The binder, an antibody Fv, covers a mostly nonpolar surface of its target, with an arginine and an aspartate at one side offering charges to pair with. That target is protein dedD from Alkalisalibacterium limincola, possibly a single domain of it. All structures here are modelled, and computed predictions, not measured affinities, decide every outcome.

Target sequence: MHSAPRAMPRHWRRSARRAGRPRRRRAAPAAGAAPSTGFAVQLGAFRSEGDAAALVNQLRGAGFTVFSERVQTANGTLHRVRVGPELDRAAAERLKSRLPAPHSANGMIVSHP

Starting binder, heavy chain then light chain: VH: EVQLVESGGGLVQPGGSLRLSCAASGFTFSSYIMHWVRQAPGKGLEWVAYIVVSSGSTSYADSVKGRFTISADTSKNTAYLQMNSLRAEDTAVYYCARGSRATEDGFWFDYWGQGTLVTVSS VL: DIQMTQSPSSLSASVGDRVTITCRASQSIIFFLAWYQQKPGKAPKLLIYSARYLQSGVPSRFSGSGSGTDFTLTISSLQPEDFATYYCQQLGSVPYTFGQGTKVEIK

The predicted pose of the binder on its target:
Amino acid sequence: MHSAPRAMPRHWRRSARRAGRPRRRRAAPAAGAAPSTGFAVQLGAFRSEGDAAALVNQLRGAGFTVFSERVQTANGTLHRVRVGPELDRAAAERLKSRLPAPHSANGMIVSHP
Amino acid sequence: EVQLVESGGGLVQPGGSLRLSCAASGFTFSSYIMHWVRQAPGKGLEWVAYIVVSSGSTSYADSVKGRFTISADTSKNTAYLQMNSLRAEDTAVYYCARGSRATEDGFWFDYWGQGTLVTVSS
Amino acid sequence: DIQMTQSPSSLSASVGDRVTITCRASQSIIFFLAWYQQKPGKAPKLLIYSARYLQSGVPSRFSGSGSGTDFTLTISSLQPEDFATYYCQQLGSVPYTFGQGTKVEIK
């Protein structure tokens, strides 16, 4: 869990994401797999890979589908942690509400990927 | 530059009411979580409440639940704490603080106002 | 509720000393811990976030370490402006509790 990442500027913005389009007559995703596109609850973008992994493991232990991804920024690599994805924004909102605090308050619904 | 300025503190009798304001500037108010934290004279810090500005979702410490209401007005970039049924133990300096968003490194209270004093006394 | 216990409650130190303050959570908060500095009559100021990262503008003599339940704030060489009260805060669970504070006084 310990790491000594460099100071990271705070991200000055999060884009409000428009609700995704409703889907009609599309085949359901295969049983047992989360959809690869949809809406996710983003929990943060962390400088430490170890911290992101610890959060992922904690929430997986609590029964959530959680993952981290490398994201390149002007100041280096971040490790973005997301829960889901869900097929639509309403499902992502329900997922967010089931997360323990602080994530139910601070989590942001984003389009995934 | 990020600024938070509290106002509305003063002397009030037990059972009375007071509304505190936290005027915010220098950042996108609707994208943050606003908190109230209080500090009784000579004592430590106690978290009181938050509001997720964009959604209006709130949470309260048990010590104030049912008596205090946090709110926000995005048109004025201002958070409020309505305090009802005040008790002597509510005497404190009340700070507002900004909570970081989940698209960043954390949820830490990175900017605080100067505080406003509330004294509840007969 | 998660209780945060700081040690010591107060200490006396001289300029140039190495100062260590500890904070223990009653249950794991993984890395969701912040350290604040507060001077008399002033608001708290964020020093350390995510247990170990310096907030912008904070001198490098401050450092944080730990994870889970046991955390440490270290000032490697105390300066005159560092005489203050220090608080830890957990943000792993509501309510977002603070430690009781550690007052660092000039010897």

Residues are numbered sequentially along each chain. In the starting model, heavy-chain Ile33, Tyr50 and Val52 pack on target Ala105, and heavy-chain Phe107 reaches target Pro102, His103 and Asn106. Light-chain Ile30, Phe31 and Phe32 cover target Leu55 and its surroundings. Two salt bridges join the partners: heavy-chain Asp105 with target Arg47, and light-chain Arg52 with target Asp51. Each trial is compared with the parent sequence, meaning the best design so far.

Trial 1: heavy-chain Asp105 to Val

The substitution falls in CDR-H3. In the parent sequence, Asp105 packs on target Arg47 and forms a salt bridge with it.

With heavy-chain Asp105 to Val, predicted binding weakens by a large margin, and the parent sequence stays as it was. The variant's modelled pose is too uncertain for new contacts to be read. The likely reason is charge: valine cannot pair with target Arg47.

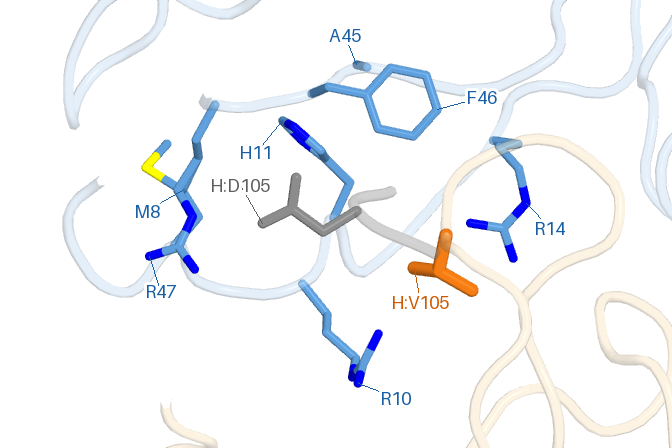
Heavy-chain Asp105 to Val, laid onto the earlier design's pose, with the old side chain gray, the new one orange, and target residues including Phe46 and Arg47 blue. These views use one predicted model apiece and draw its polar contacts as dashes; the text goes by what most predictions agree on, which may be fewer bonds.

Trial 2: light-chain Arg52 to Leu

This substitution is in CDR-L2, where Arg52 forms a salt bridge with target Asp51.

Light-chain Arg52 to Leu is predicted to weaken binding to the target severely. The parent sequence is kept. Again the model gives no dependable placement for the new side chain. Leucine is uncharged, so the loss of the pairing with target Asp51 probably matters here.

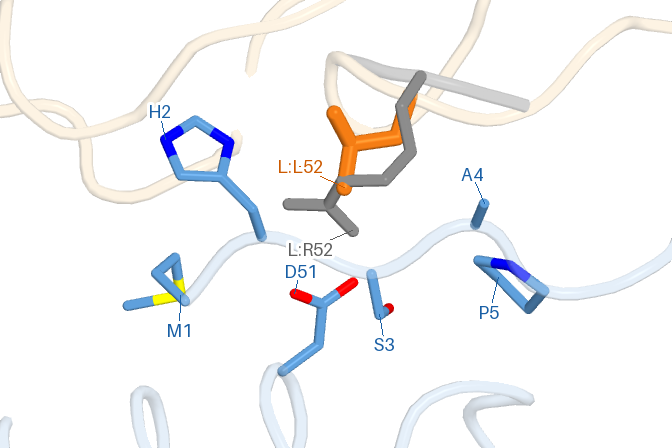
Light-chain Arg52 to Leu, laid onto the earlier design's pose, with target residues including Asp51 and Pro5.

Trial 3: heavy-chain Gly99 to Trp and Ala102 to Met

Both substitutions are in CDR-H3. Gly99 has no steady contact with the target. Ala102 packs on target Leu43, Asn106 and Gly107, and its backbone hydrogen-bonds with the backbone of target Gly44.

The paired Gly99 to Trp and Ala102 to Met substitution enhances predicted affinity for the target, and the double variant becomes the parent sequence. Trp99 now packs on target Pro102 and Asn106 and hydrogen-bonds to Asn106, while Met102 packs on target Met108. The pose shifts, the earlier Ala102 contacts go, and heavy-chain Thr103 leaves target Met108. The added nonpolar surface may help, but this trial cannot divide the credit between the two changes.

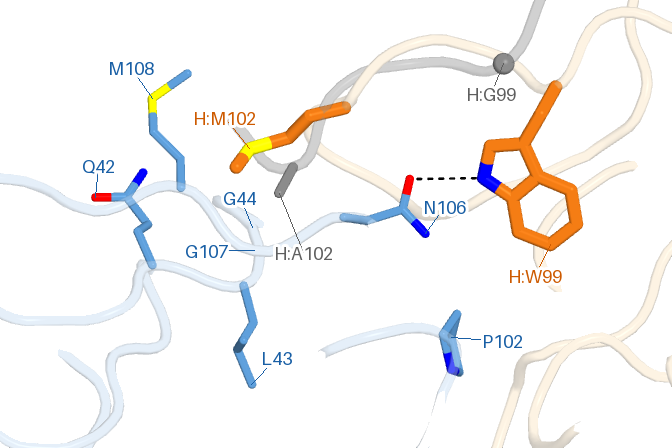
Heavy-chain Gly99 to Trp and Ala102 to Met, with target residues including Pro102, Asn106 and Met108.

Trial 4: heavy-chain Trp99 to Gly

This substitution restores glycine at position 99 in CDR-H3 while Met102 stays. Trp99 packs on target Pro102 and Asn106 and hydrogen-bonds to Asn106.

Heavy-chain Trp99 to Gly in the binder: by prediction, a poorer binder than the parent sequence, which is retained. Gly99 makes no steady contact. Met102 gains packing on target Asn106, but heavy-chain Phe107 loses target His103. With Met102 held constant, the result points to a contribution from Trp99 itself, plausibly through its large aromatic surface.

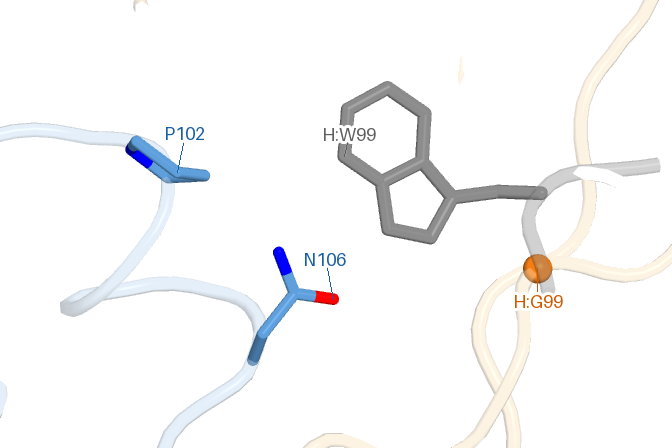
Heavy-chain Trp99 to Gly, with target Pro102 and Asn106.

Trial 5: light-chain Phe32 to Glu

Phe32 sits in CDR-L1 and packs on target Leu55 and His103.

Seemingly, the Phe32 to Glu variant's predicted affinity for the target is much lower than that of the parent sequence, which carries on unchanged. Glu32 makes only slight contact with target His103. Light-chain Arg52 gains a hydrogen bond to target Ser48, but heavy-chain Phe107 loses His103 and Asn106, and light-chain Tyr96 loses Pro102. A negative charge is probably a poor fit beside nonpolar Leu55.

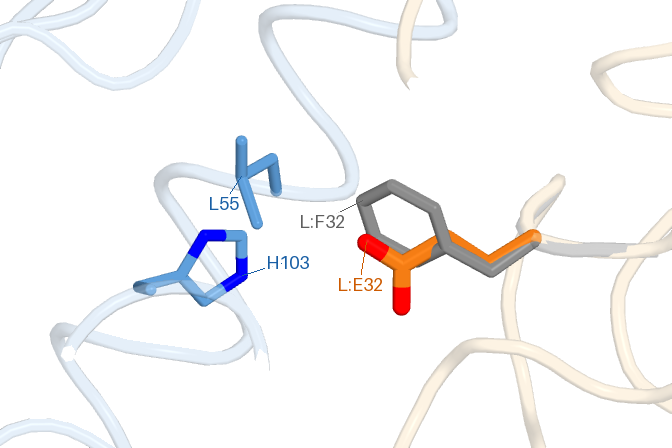
Light-chain Phe32 to Glu, with target Leu55 and His103.

Trial 6: heavy-chain Phe107 to Asn and light-chain Phe31 to Lys

One substitution is in CDR-H3, the other in CDR-L1. Heavy-chain Phe107 packs on target Pro102, His103 and Asn106; light-chain Phe31 packs on target Phe46 and Asp51.

With these two substitutions together, binding is predicted to weaken greatly, so neither is carried forward. No new contacts can be read with confidence. Both changes replace an aromatic side chain with a polar or charged one, which may cost nonpolar contact, though the share of each is unknown.

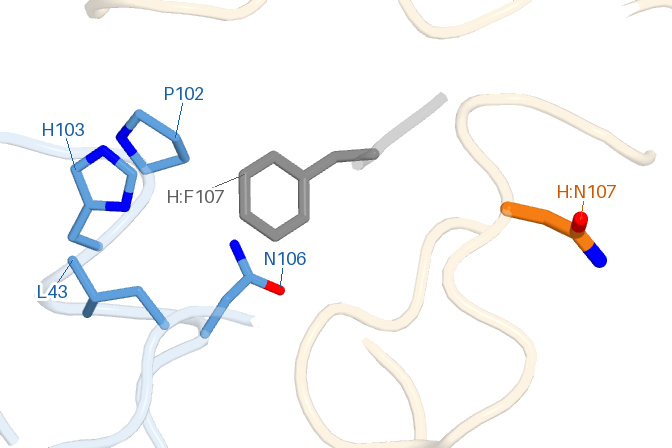
Heavy-chain Phe107 to Asn from the paired variant, laid onto the earlier design's pose, with target Leu43, Pro102, His103 and Asn106.

Trial 7: heavy-chain Gly106 to Pro and light-chain Arg52 to Gln

Gly106, in CDR-H3, grazes target Phe46. Light-chain Arg52, in CDR-L2, holds its salt bridge with target Asp51.

Together, heavy-chain Gly106 to Pro and light-chain Arg52 to Gln sharply weaken predicted binding to the target. The parent sequence remains. The model does not settle on a trustworthy pose. Glutamine is polar but uncharged, so the missing salt bridge may contribute, as the Arg52 to Leu result suggests; the effect of proline remains unresolved.

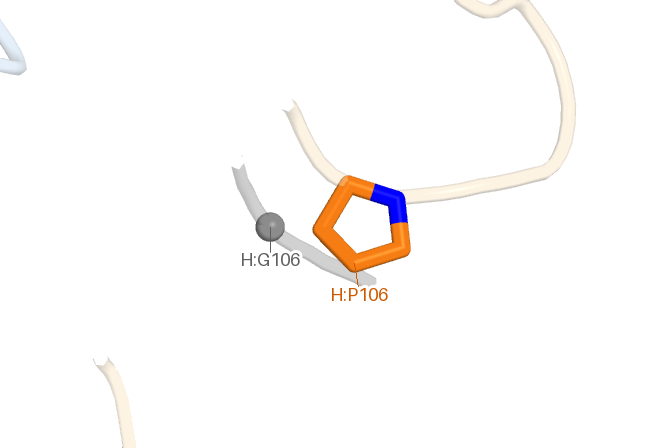
Heavy-chain Gly106 to Pro from the paired variant, laid onto the earlier design's pose, with no target residue close enough to be drawn.

Trial 8: heavy-chain Glu104 to Asp and light-chain Ile30 to Ser

Glu104, in CDR-H3, packs on target Leu78, and its backbone hydrogen-bonds with that of target Phe46. Light-chain Ile30, in CDR-L1, packs on target Ala54, Leu55 and Gln58.

The combined Glu104 to Asp and Ile30 to Ser substitution greatly reduces predicted affinity for the target, and the parent sequence stands. New contacts cannot be assigned reliably. Serine is smaller and more polar than isoleucine, which may suit Ala54 and Leu55 less well, but the trial does not separate it from the aspartate change.

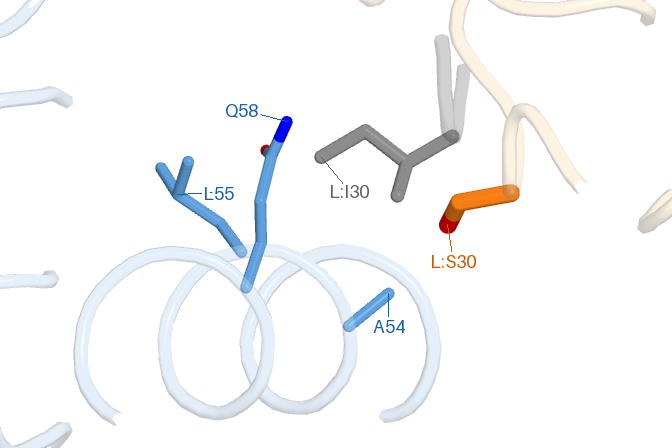
Light-chain Ile30 to Ser from the paired variant, with target Ala54, Leu55 and Gln58.

Trial 9: heavy-chain Met102 to Ile

This substitution returns to CDR-H3, where Met102 packs on target Met108.

Heavy-chain Met102 to Ile in the binder: predicted to be about on par with the parent sequence, which keeps its methionine. Ile102 packs on target Leu43, Gly44 and Asn106 instead, while light-chain Tyr96 loses its packing on Pro102. Both side chains are nonpolar, which may be why the exchange is tolerated.

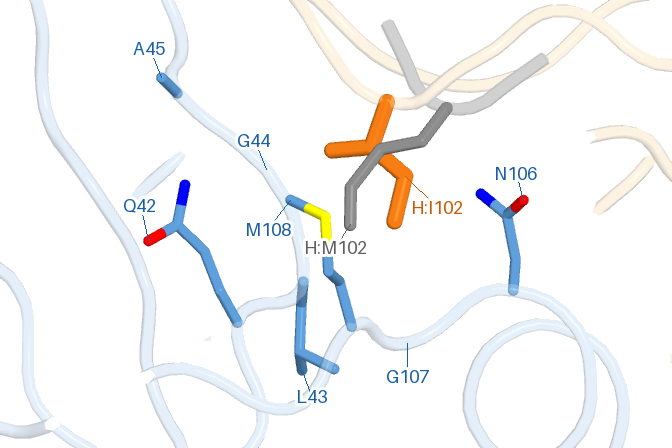
Heavy-chain Met102 to Ile, with target residues including Leu43, Gly44, Asn106 and Met108.

Trial 10: light-chain Phe31 to Lys and Arg52 to Gln

Phe31, in CDR-L1, packs on target Phe46 and Asp51. Arg52, in CDR-L2, forms a salt bridge with the same aspartate.

Seemingly, the Phe31 to Lys and Arg52 to Gln variant has far lower predicted affinity for the target than the parent sequence, which is kept. Its contacts cannot be modelled with confidence. The variant loses both an aromatic side chain and the arginine charge; either loss could contribute, and this pairing does not tell them apart.

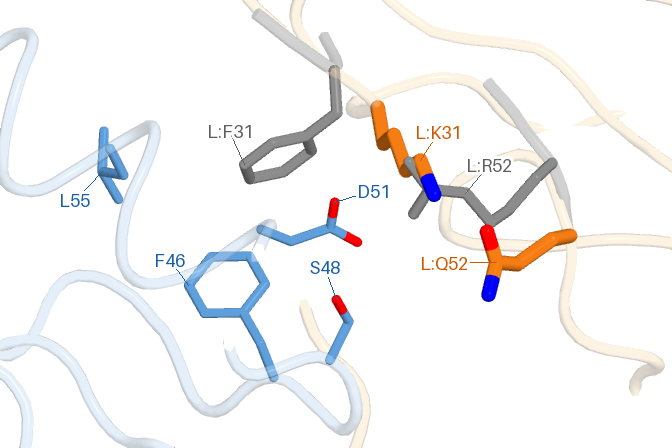
Light-chain Phe31 to Lys and Arg52 to Gln, with target Phe46, Ser48, Asp51 and Leu55.

Trial 11: light-chain Leu91 to Tyr

Leu91 lies in CDR-L3 and makes only marginal contact with target Pro102.

With light-chain Leu91 to Tyr, predicted binding weakens, and the parent sequence is unchanged. Tyr91 touches Pro102 as lightly as leucine does, but the pose shifts and heavy-chain Phe107 loses its packing on Pro102. The larger side chain may disturb its neighbors; its own contacts do not explain the result.

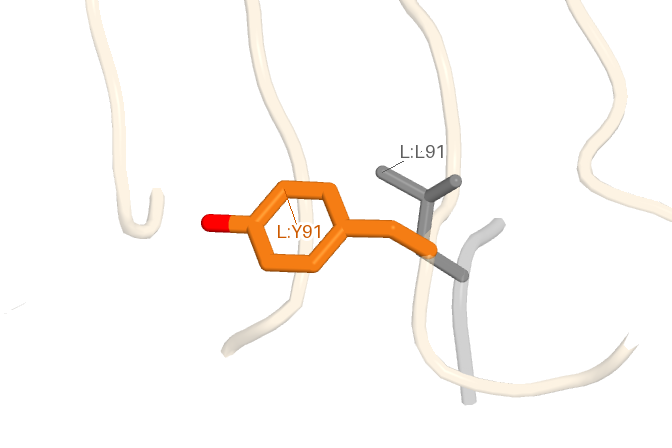
Light-chain Leu91 to Tyr, with no target residue close enough to be drawn.

Trial 12: light-chain Tyr96 to Phe

Tyr96, also in CDR-L3, packs on target Pro102.

Light-chain Tyr96 to Phe strengthens predicted binding to the target, and the variant becomes the parent sequence. Phe96 still packs on Pro102, and the side chain of heavy-chain Arg101 gains a hydrogen bond to the backbone of target Asn106. Removing the polar hydroxyl while keeping the aromatic ring may suit the nonpolar proline better.

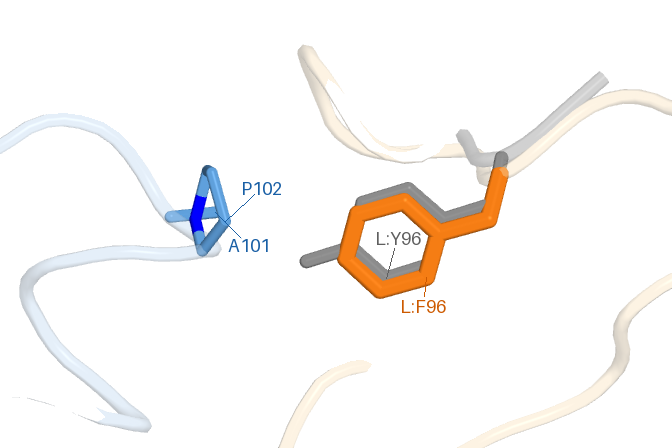
Light-chain Tyr96 to Phe, with target Ala101 and Pro102.

Trial 13: light-chain Phe31 to Leu

Phe31, in CDR-L1, packs on target Phe46 and Asp51.

The light-chain Phe31 to Leu substitution is nearly neutral with respect to predicted affinity for the target, and the parent sequence retains phenylalanine. Leu31 packs on the same two residues. Heavy-chain Met102 gains target Leu43 and Gly44, and the backbone of heavy-chain Asp105 gains a hydrogen bond with that of target Ala45, while the Arg101 bond to Asn106 disappears. Leucine's nonpolar character probably preserves enough of the original contact.

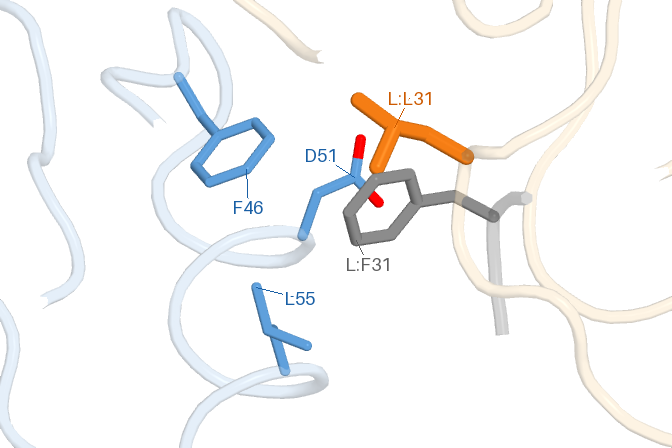
Light-chain Phe31 to Leu, with target Phe46, Asp51 and Leu55.

Trial 14: light-chain Phe32 to Ile

Phe32, the neighboring CDR-L1 residue, packs on target Leu55 and His103.

Light-chain Phe32 to Ile in the binder: expected to be roughly on par with the parent sequence, which is not replaced. Ile32 has no steady target contact, so the contacts do not explain why predicted binding holds. Isoleucine does remain uncharged and nonpolar, unlike the glutamate tried here earlier.

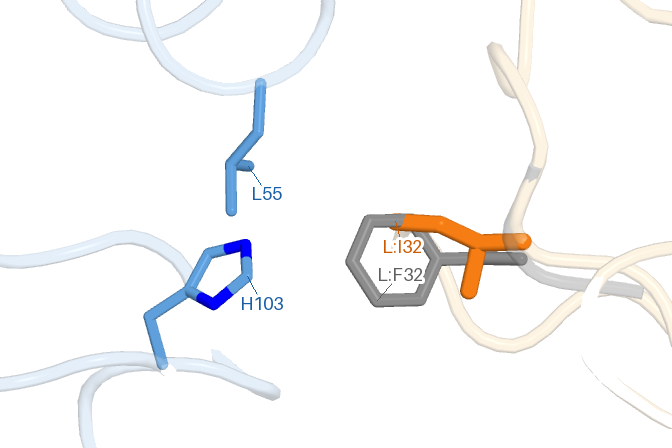
Light-chain Phe32 to Ile, with target Leu55 and His103.

Trial 15: heavy-chain Tyr50 to Phe

Tyr50 is in CDR-H2 and packs on target Ala105.

Seemingly, the Tyr50 to Phe variant's predicted affinity for the target is about the same as that of the parent sequence, which keeps tyrosine. Phe50 also packs on Ala105, although the Arg101 bond to Asn106 is lost. The aromatic ring is common to both side chains, so the hydroxyl is probably dispensable.

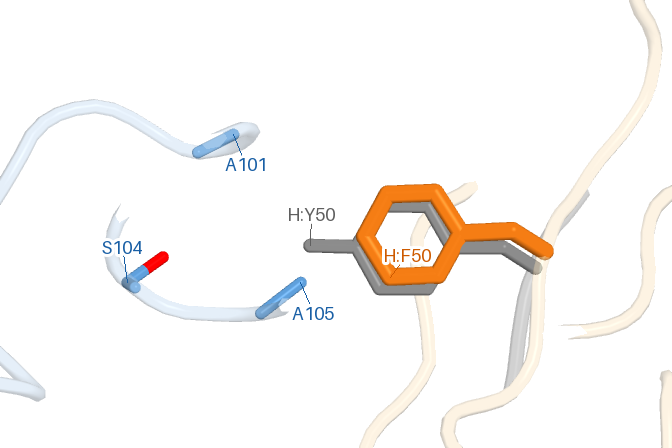
Heavy-chain Tyr50 to Phe, with target Ala101, Ser104 and Ala105.

The best design

The best design carries heavy-chain Trp99 and Met102 and light-chain Phe96. Its predicted binding is far better than that of the starting binder.

Best binder, heavy chain then light chain: VH: EVQLVESGGGLVQPGGSLRLSCAASGFTFSSYIMHWVRQAPGKGLEWVAYIVVSSGSTSYADSVKGRFTISADTSKNTAYLQMNSLRAEDTAVYYCARWSRMTEDGFWFDYWGQGTLVTVSS VL: DIQMTQSPSSLSASVGDRVTITCRASQSIIFFLAWYQQKPGKAPKLLIYSARYLQSGVPSRFSGSGSGTDFTLTISSLQPEDFATYYCQQLGSVPFTFGQGTKVEIK

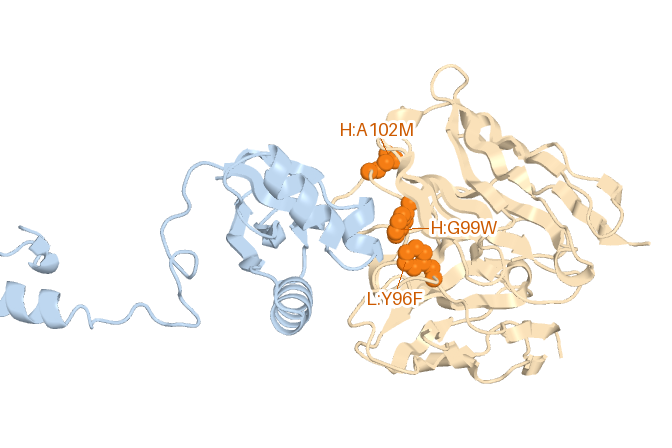
The whole final complex, with the target pale blue, the binder pale orange, and the side chains that differ from the start shown as orange spheres.

What this target wants from a binder

The predictions favor matching charge at one side of the site and nonpolar surface across the rest. Heavy-chain position 105 wants a negative charge for target Arg47, and light-chain position 52 a positive charge for target Asp51. Uncharged replacements are best avoided at both, although glutamine at position 52 is tried only alongside other changes.

Around target Pro102 and Asn106, tryptophan at heavy-chain position 99 is favored over glycine, and phenylalanine at light-chain position 96 over tyrosine. Heavy-chain position 102 accepts methionine or isoleucine; whether methionine improves on the original alanine is not isolated. Keeping heavy-chain Phe107 looks prudent, but its replacement is never tested alone.

In CDR-L1, light-chain position 31 accepts phenylalanine or leucine, while lysine appears only in poor combinations. Position 32 accepts phenylalanine or isoleucine, but glutamate is best avoided. Ile30 is a sensible nonpolar choice, with its own importance still unproven. Heavy-chain position 50 accepts tyrosine or phenylalanine against target Ala105. Finally, tyrosine at light-chain position 91 is disfavored, a reminder that a larger side chain does not necessarily bring more contact.